Our target is an IDEAL domain-containing protein from the Bacillaceae, and the sequence we have may be a single domain of it. The site of interest runs across its helices and neighbouring loops, with a mixture of hydrophobic, polar and charged side chains.

Here is the target: MENVKNHYKSLLLDYQEASRVFIETGRMSLLAYALERLEQFERKFIEAYSLEELLELQLELFPDGTLTTSEVI

And here is the starting binder, an antibody Fv: VH: EVQLVQSGAEVKKPGESLKISCKGSGYNFLWSFMAWVRQMPGKGLEWMGMINPFSGNTRYSPSFQGQVTISADKSITTAYLQWSSLKASDTAMYYCARIIVATGYAMDYWGQGTLVTVSS VL: DIVMTQTPLSSPVTLGQPASISCRSSQSLVDENGNTYLSWLQQRPGQPPRLLIYKVSNRFSGVPDRFSGSGAGTDFTLKISRVEAEDVGVYYCMQDNENPRTFGGGTKVEIK

Computed backbone of the complex, before any changes:
Amino acid sequence: MENVKNHYKSLLLDYQEASRVFIETGRMSLLAYALERLEQFERKFIEAYSLEELLELQLELFPDGTLTTSEVI
Amino acid sequence: EVQLVQSGAEVKKPGESLKISCKGSGYNFLWSFMAWVRQMPGKGLEWMGMINPFSGNTRYSPSFQGQVTISADKSITTAYLQWSSLKASDTAMYYCARIIVATGYAMDYWGQGTLVTVSS
Amino acid sequence: DIVMTQTPLSSPVTLGQPASISCRSSQSLVDENGNTYLSWLQQRPGQPPRLLIYKVSNRFSGVPDRFSGSGAGTDFTLKISRVEAEDVGVYYCMQDNENPRTFGGGTKVEIK
């Protein structure tokens, strides 16, 4: 679980950097890669645990709690 | 299903402030971007700018930089477009649209539009 | 800013006949990985725009196969193989390759 949390956090940080580059330039290549990895992780996480546990993990990492449940399946 | 629901039509006078909204649902609001597009009466489409709801970062078209403010409240999956002082030339239809990687960063789902009328 | 030029401005067509719309960009829309970022939108009378085609030739979900896109570099085409009454509206190309995003001026398709 701790290694899974650390991996997810690293994917989220990669997404944050890629999305910063995208918003500034409009160019897509880093963002596509970062998002693919993030979505792949989330899909595998839901298969191994549950949607509810993914949402709990997201809240732990992003305490502002802005994601909706319909978005992960 | 993906839905973008915008706030209702507005009738305002020059100099008044305004904030219109676009609520997204049915998708991961944080892993996508929200754009705002203006359509003046009888005219084409103009991209105003976009926001990354994950970070709050924005990018404006040069024509709209300093003219409007784009923001988001990720806790209620809502993006906003705001004027501090409306002009008659701001009379237009305003659309929000989602940008996502899966469609090659196209604006794939659009809100129904918010008609803003500014007249004395 | 990338300028998008559409022709024609108006395309009256006979029901069941083909329509073709051209779009030209002032710069290449190809990224460093060889992907080309050009979209086509449809705006029916009184409705918001909707996505038809992304990345030059990919039909968006729910778009009939009578719509097709093609092109490369700076020159792109949207084709409607057999125009139906529901296809009346304004069609826009848009570049998705950089910010600011920019649109063509639109092409009105109407039944004559």

Nothing was tested at the bench: the structures and all effects on binding are a model's predictions. We will follow a ranked series of variants, each made by a script from the best design so far, which I will call the parent. Binder residues carry H: or L: for the heavy or light chain, and target residues have no prefix. Numbers run sequentially along each chain, without an antibody numbering scheme.

## Round 1: L:Asn99

We began in CDR-L3 with L:Asn99→Glu. The starting design could not be placed reliably on the target, so the asparagine's partners were unknown. The predicted effect was negative, and the parent stayed. The variant had no dependable placement either, leaving no contacts to explain the result.

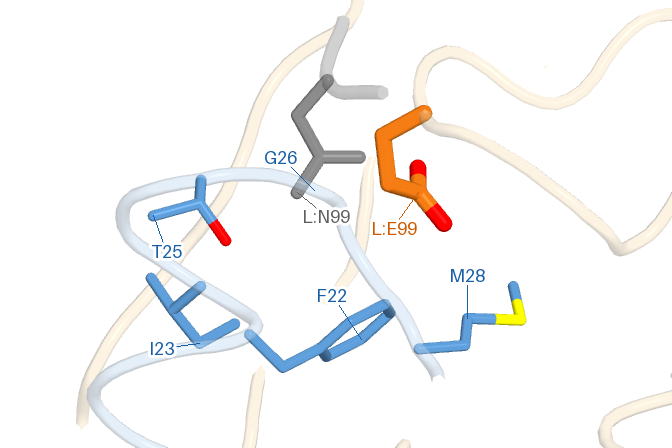
L:Asn99→Glu is shown with the old side chain in gray, the new one in orange, and target Phe22, Ile23, Thr25, Gly26 and Met28 in blue. Each close-up shows one of several predicted models, with close polar atoms joined by dashes; the description keeps to bonds found in a majority of the models.

## Round 2: H:Val101

H:Val101→Trp put a large aromatic ring into CDR-H3, replacing a valine whose contacts were also unresolved. By the score, the variant was level with the parent, and it was set aside. The added bulk left the binding geometry uncertain.

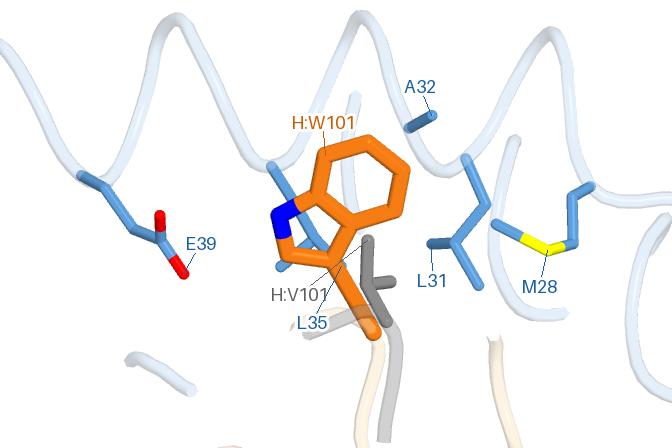
H:Val101→Trp is shown with target Met28, Leu31, Ala32, Leu35 and Glu39.

## Round 3: H:Leu30

Next, H:Leu30→Ile moved the branch point of a CDR-H1 side chain that had no trustworthy contacts. This was expected neither to help nor to hurt, and the parent remained. Once again, the model could not settle how the two proteins met.

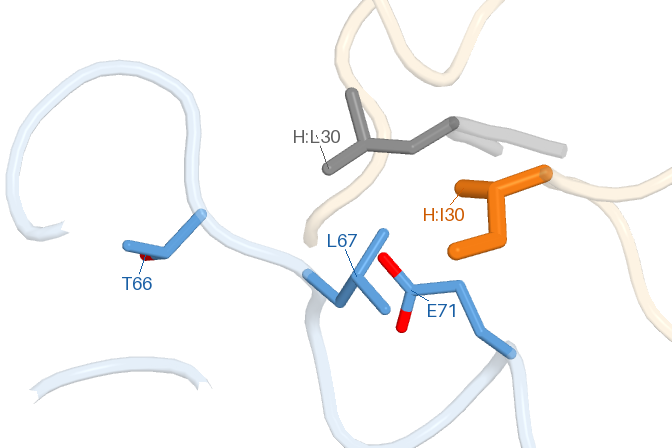
H:Leu30→Ile appears beside target Thr66, Leu67 and Glu71.

## Round 4: H:Trp31

One position along, H:Trp31→Arg exchanged a rigid aromatic group, its partners unknown, for a flexible, positively charged one. The variant was superior by the score and became the parent.

Now we had an interface to read. H:Arg31 lay against target Tyr15 and Leu38 and formed a salt bridge with Glu42. Arginine probably suited this spot because its hydrocarbon stem can cover nonpolar surface while its tip pairs with an acid. Tryptophan offers no such charge.

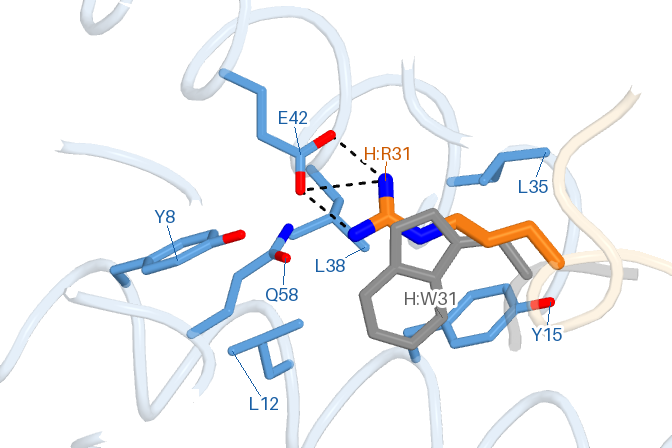
H:Trp31→Arg is shown among target residues including Tyr15, Leu35, Leu38 and Glu42.

## Round 5: H:Leu30

With H:Leu30→Met we returned to the leucine, which in this parent rested on Thr66 and Leu67 of the target. The predicted effect was neutral, so leucine stayed. Methionine only grazed Tyr15, Thr66 and Thr68. Together with the isoleucine result, that suggested the exact shape here mattered little.

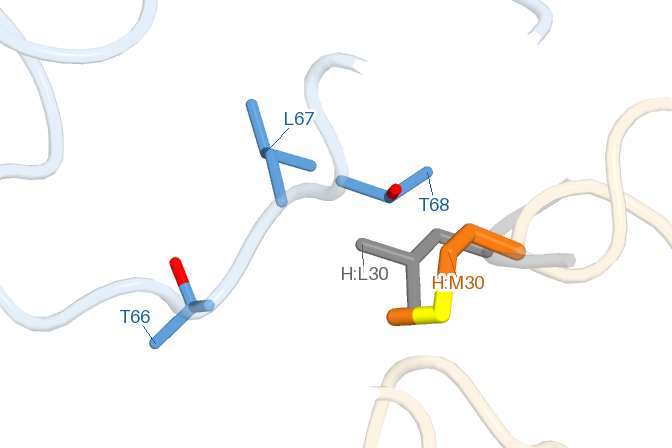
H:Leu30→Met appears with target Thr66, Leu67 and Thr68.

## Round 6: H:Ser32

H:Ser32→Tyr enlarged a CDR-H1 residue that just brushed target Tyr15. The change was expected to hurt and was dropped.

The tyrosine found no lasting partner. Although L:Arg101 gained contact with Gly26, H:Arg31 lost Leu38, and H:Tyr105 lost both its packing against Leu31 and its hydrogen bond to the Met28 backbone. The ring may have displaced the surrounding loops.

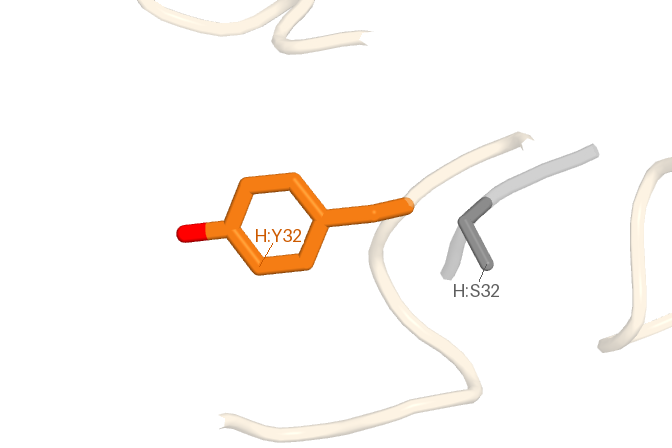
H:Ser32→Tyr is shown with no target residue near enough to draw.

## Round 7: H:Phe54

In CDR-H2, H:Phe54→Ala removed a ring that leaned on target Gln16. Here the predicted effect was positive, and the change was carried forward.

Alanine made only a glancing contact with Thr66, and L:Glu98 lost its salt bridge to Arg27, so the contacts did not explain the gain. Perhaps a large hydrophobic ring was poorly accommodated beside a polar glutamine.

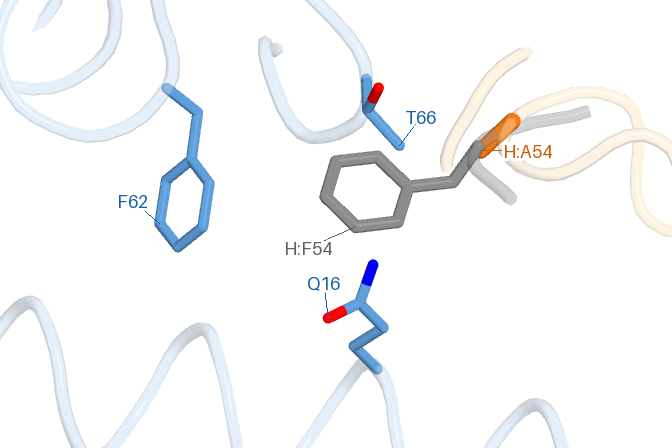
H:Phe54→Ala is shown with target Gln16, Phe62 and Thr66.

## Round 8: H:Tyr27

H:Tyr27→Phe took the hydroxyl from a CDR-H1 residue whose backbone hydrogen-bonded to target Glu71. The score hardly separated the two designs, and the parent stood. Phenylalanine merely skimmed Glu71, which suggested that the hydrogen bond had contributed little.

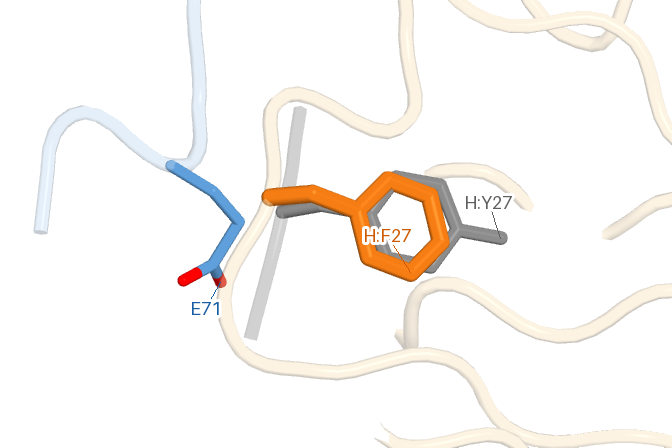
H:Tyr27→Phe appears next to target Glu71.

## Round 9: L:Asp96

Over in CDR-L3, L:Asp96→Ser replaced an acid in faint contact with target Gly26 and Met28. This variant was inferior by the score and went no further.

Serine kept the same faint contacts, but H:Asn52 came away from Ile23. The aspartate may have helped organize the binding loops, a job a residue can do with little direct contact.

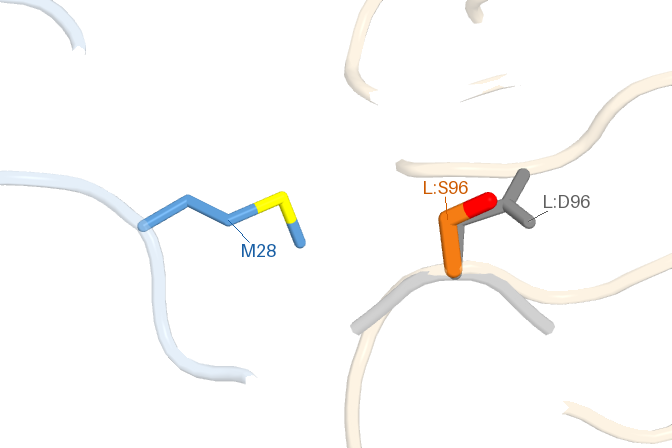
L:Asp96→Ser is shown beside target Met28.

## Round 10: L:Asn33

L:Asn33→Asp added a negative charge to CDR-L1, where the asparagine only just reached target Ser29. No real effect was predicted, and the change was not kept. Aspartate met Ser29 just as lightly, probably too lightly for the charge to matter.

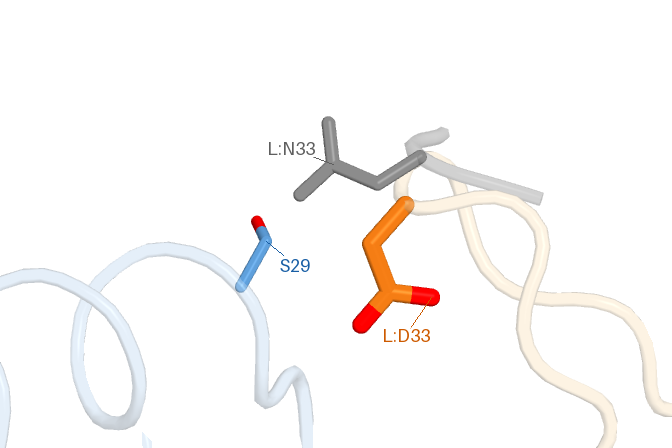
L:Asn33→Asp appears with target Ser29.

## Round 11: H:Gly26

H:Gly26→Phe attached a ring where a CDR-H1 glycine lightly met target Glu71. The result was comparable by the score, so glycine remained. For all its size, phenylalanine made no firmer contact, as one might expect at the rim of an interface.

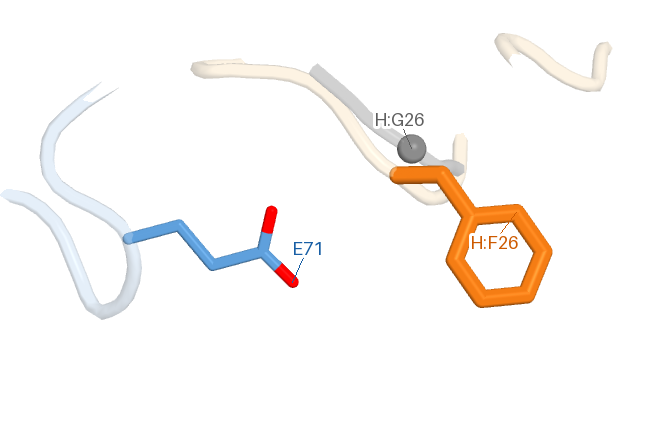
H:Gly26→Phe is shown near target Glu71.

## Round 12: H:Arg59

Now consider H:Arg59→Leu in CDR-H2. The arginine lay across target Ile23 and Glu24 and hydrogen-bonded to the Glu24 backbone. The predicted effect was negligible, and the parent was retained.

Leucine kept only a trace of contact with Ile23. The contacts alone did not explain this tolerance, though exposed polar interactions often yield little because water competes for them.

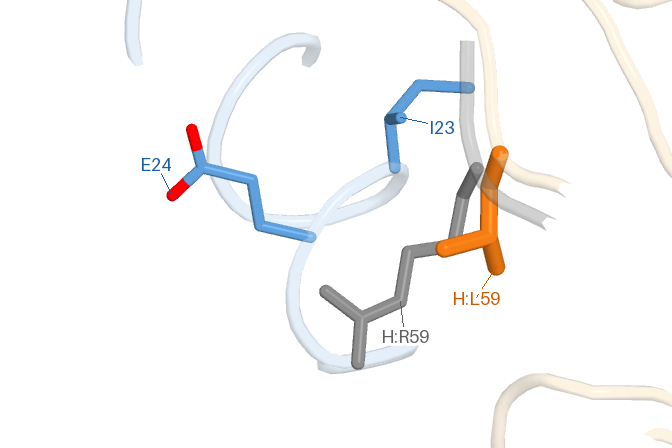
H:Arg59→Leu appears alongside target Ile23 and Glu24.

## Round 13: H:Asn28

H:Asn28→Asp turned an amide into an acid where CDR-H1 rested against target Thr69. Binding was expected to stay about the same, and asparagine was kept.

Aspartate contacted both Thr69 and Ser70, hydrogen-bonding to the former and to the backbone of the latter. The cost of stripping water from a charged group may have cancelled what those bonds offered.

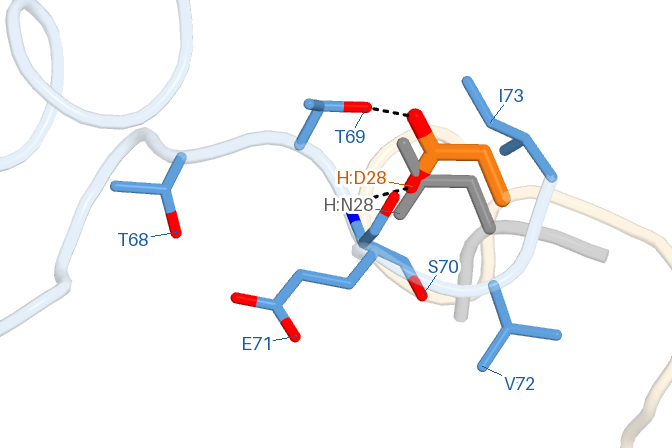
H:Asn28→Asp is shown with the target stretch from Thr68 to Ile73.

## Round 14: H:Asn52

In CDR-H2, H:Asn52→Phe replaced a small polar side chain sitting against target Ile23. By the score the variant was inferior, and it was discarded.

Yet the ring reached Tyr15, Ser19, Ile23 and Leu67, while H:Asn28 gained a hydrogen bond to Thr69 and L:Glu98 recovered its salt bridge with Arg27. These contacts did not account for the decline. Crowding against the helix was one possibility.

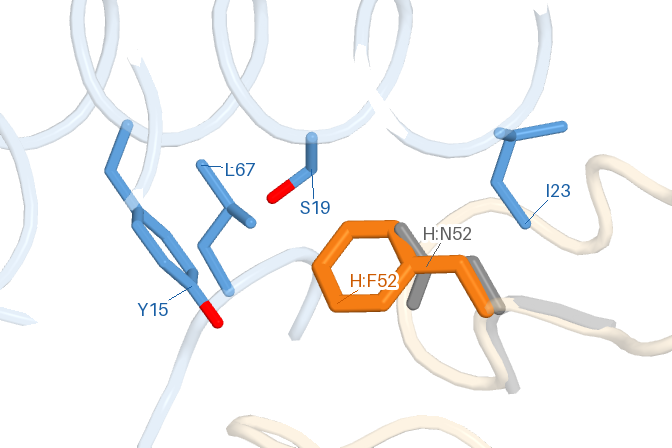
H:Asn52→Phe appears among target Tyr15, Ser19, Ile23 and Leu67.

## Round 15: H:Tyr105

H:Tyr105→Gly removed an entire side chain from CDR-H3. The tyrosine had nestled against target Phe22, Met28 and Leu31 and hydrogen-bonded to the backbones of Met28 and Ala32. The predicted effect was strongly positive, and this variant became the parent.

Glycine itself scarcely met Met28. However, H:Val101 now packed against that methionine, H:Asn28 hydrogen-bonded to Thr69, and L:Glu98 formed its salt bridge with Arg27. With gains spread over separate loops, a likely reading is that the tyrosine had propped the surfaces apart. Glycine's flexible backbone may also have let CDR-H3 settle.

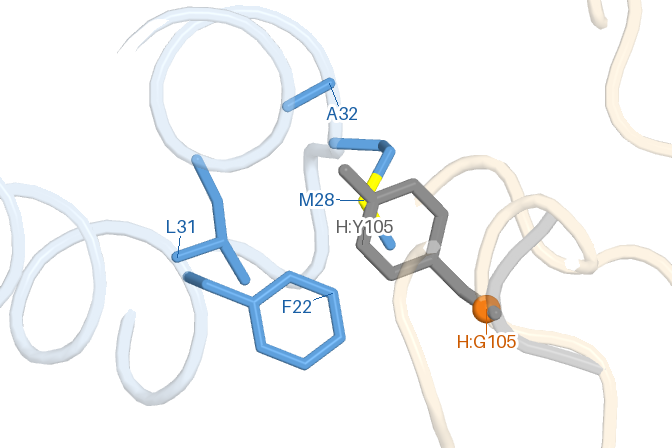
H:Tyr105→Gly is shown with target Phe22, Met28, Leu31 and Ala32.

## Round 16: L:Asn99

L:Asn99→Tyr revisited a position whose contacts we could now see. The asparagine hydrogen-bonded to the backbone of target Ile23, shared a main-chain hydrogen bond with Thr25, and fitted against Thr25 and Gly26. The change was expected to hurt, so the parent held.

Tyrosine contacted Ile23, Thr25 and Gly26, but traded the original bonds for one to the Phe22 backbone. H:Arg59 also lost its packing with Ile23 and Glu24, as did H:Ile99 with Phe22. Since glutamate had fared poorly too, this helix end seemed to prefer a compact, neutral amide.

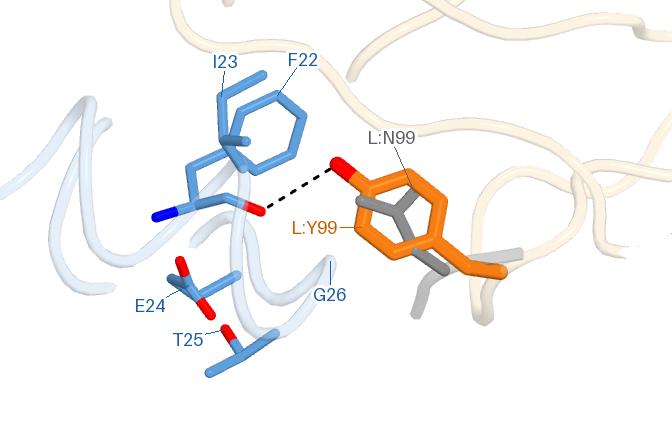
L:Asn99→Tyr appears with target residues Phe22 through Gly26.

## Round 17: L:Glu32

In CDR-L1, L:Glu32→Ala trimmed a side chain that hydrogen-bonded to target Ser29. The variant roughly tied with the parent by the score and was not adopted. Alanine had no persistent contact, and the bond from H:Asn28 to Thr69 also disappeared. Apparently neither bond was essential.

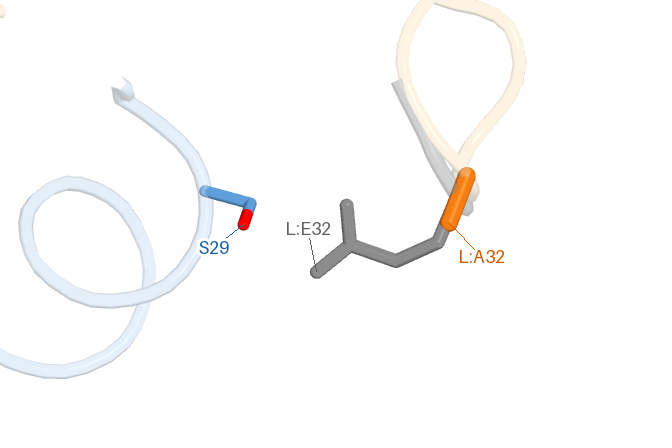
L:Glu32→Ala is shown next to target Ser29.

## Round 18: L:Glu98

L:Glu98→Ile put a hydrocarbon side chain in place of the CDR-L3 acid paired with target Arg27. The predicted effect was neutral, and glutamate stayed. Isoleucine lay against the same arginine, so packing may have made up for the missing salt bridge.

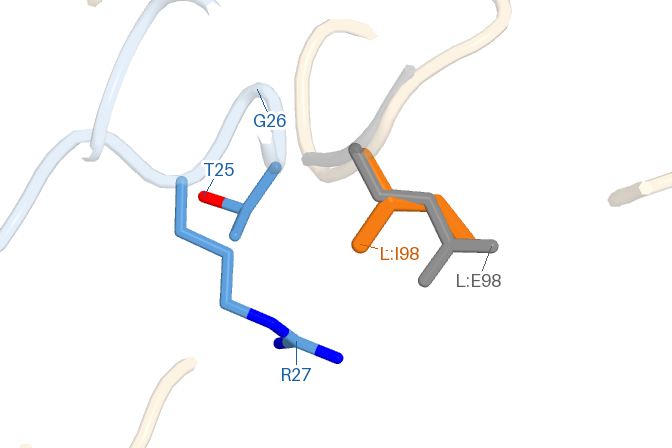
L:Glu98→Ile appears with target Thr25, Gly26 and Arg27.

## The resulting design

The best design of the series carried H:Trp31→Arg/H:Phe54→Ala/H:Tyr105→Gly. It was far superior to the start by the score, and its interface was predicted with confidence.

Here is its sequence: VH: EVQLVQSGAEVKKPGESLKISCKGSGYNFLRSFMAWVRQMPGKGLEWMGMINPASGNTRYSPSFQGQVTISADKSITTAYLQWSSLKASDTAMYYCARIIVATGGAMDYWGQGTLVTVSS VL: DIVMTQTPLSSPVTLGQPASISCRSSQSLVDENGNTYLSWLQQRPGQPPRLLIYKVSNRFSGVPDRFSGSGAGTDFTLKISRVEAEDVGVYYCMQDNENPRTFGGGTKVEIK

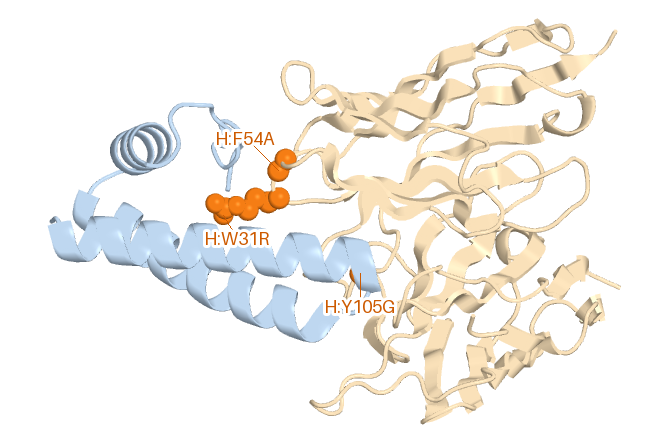
The whole complex is shown with the target in pale blue, the binder in pale orange, and the side chains that differ from the start as orange spheres.

So what did this target want? The predictions favored a long, positively charged side chain at H:31, covering Tyr15 and Leu38 and pairing with Glu42. They also favored asparagine at L:99, bonding to the backbone at Ile23 and Thr25.

The target's hydrophobic face was covered in the model by H:Phe33, H:Met50 and H:Ile99 around Phe22, and by H:Val101 against Met28, Leu31, Ala32 and Leu35. L:Tyr37 added packing at Met28, and L:Arg101 bonded to the Gly26 backbone. Of these, only H:Val101 was varied, before there was a reliable interface, so their importance was inferred from the structure.

Other positions, including H:26, H:27, H:28, H:30, H:59, L:32, L:33 and L:98, tolerated the changes tried without predicted benefit. The predictions argued against aromatic bulk at H:32, H:52, H:54 and H:105, against glutamate or tyrosine at L:99, and against exchanging L:Asp96 for serine. They favored small residues around the main contacts, with alanine at H:54 and, above all, glycine at H:105.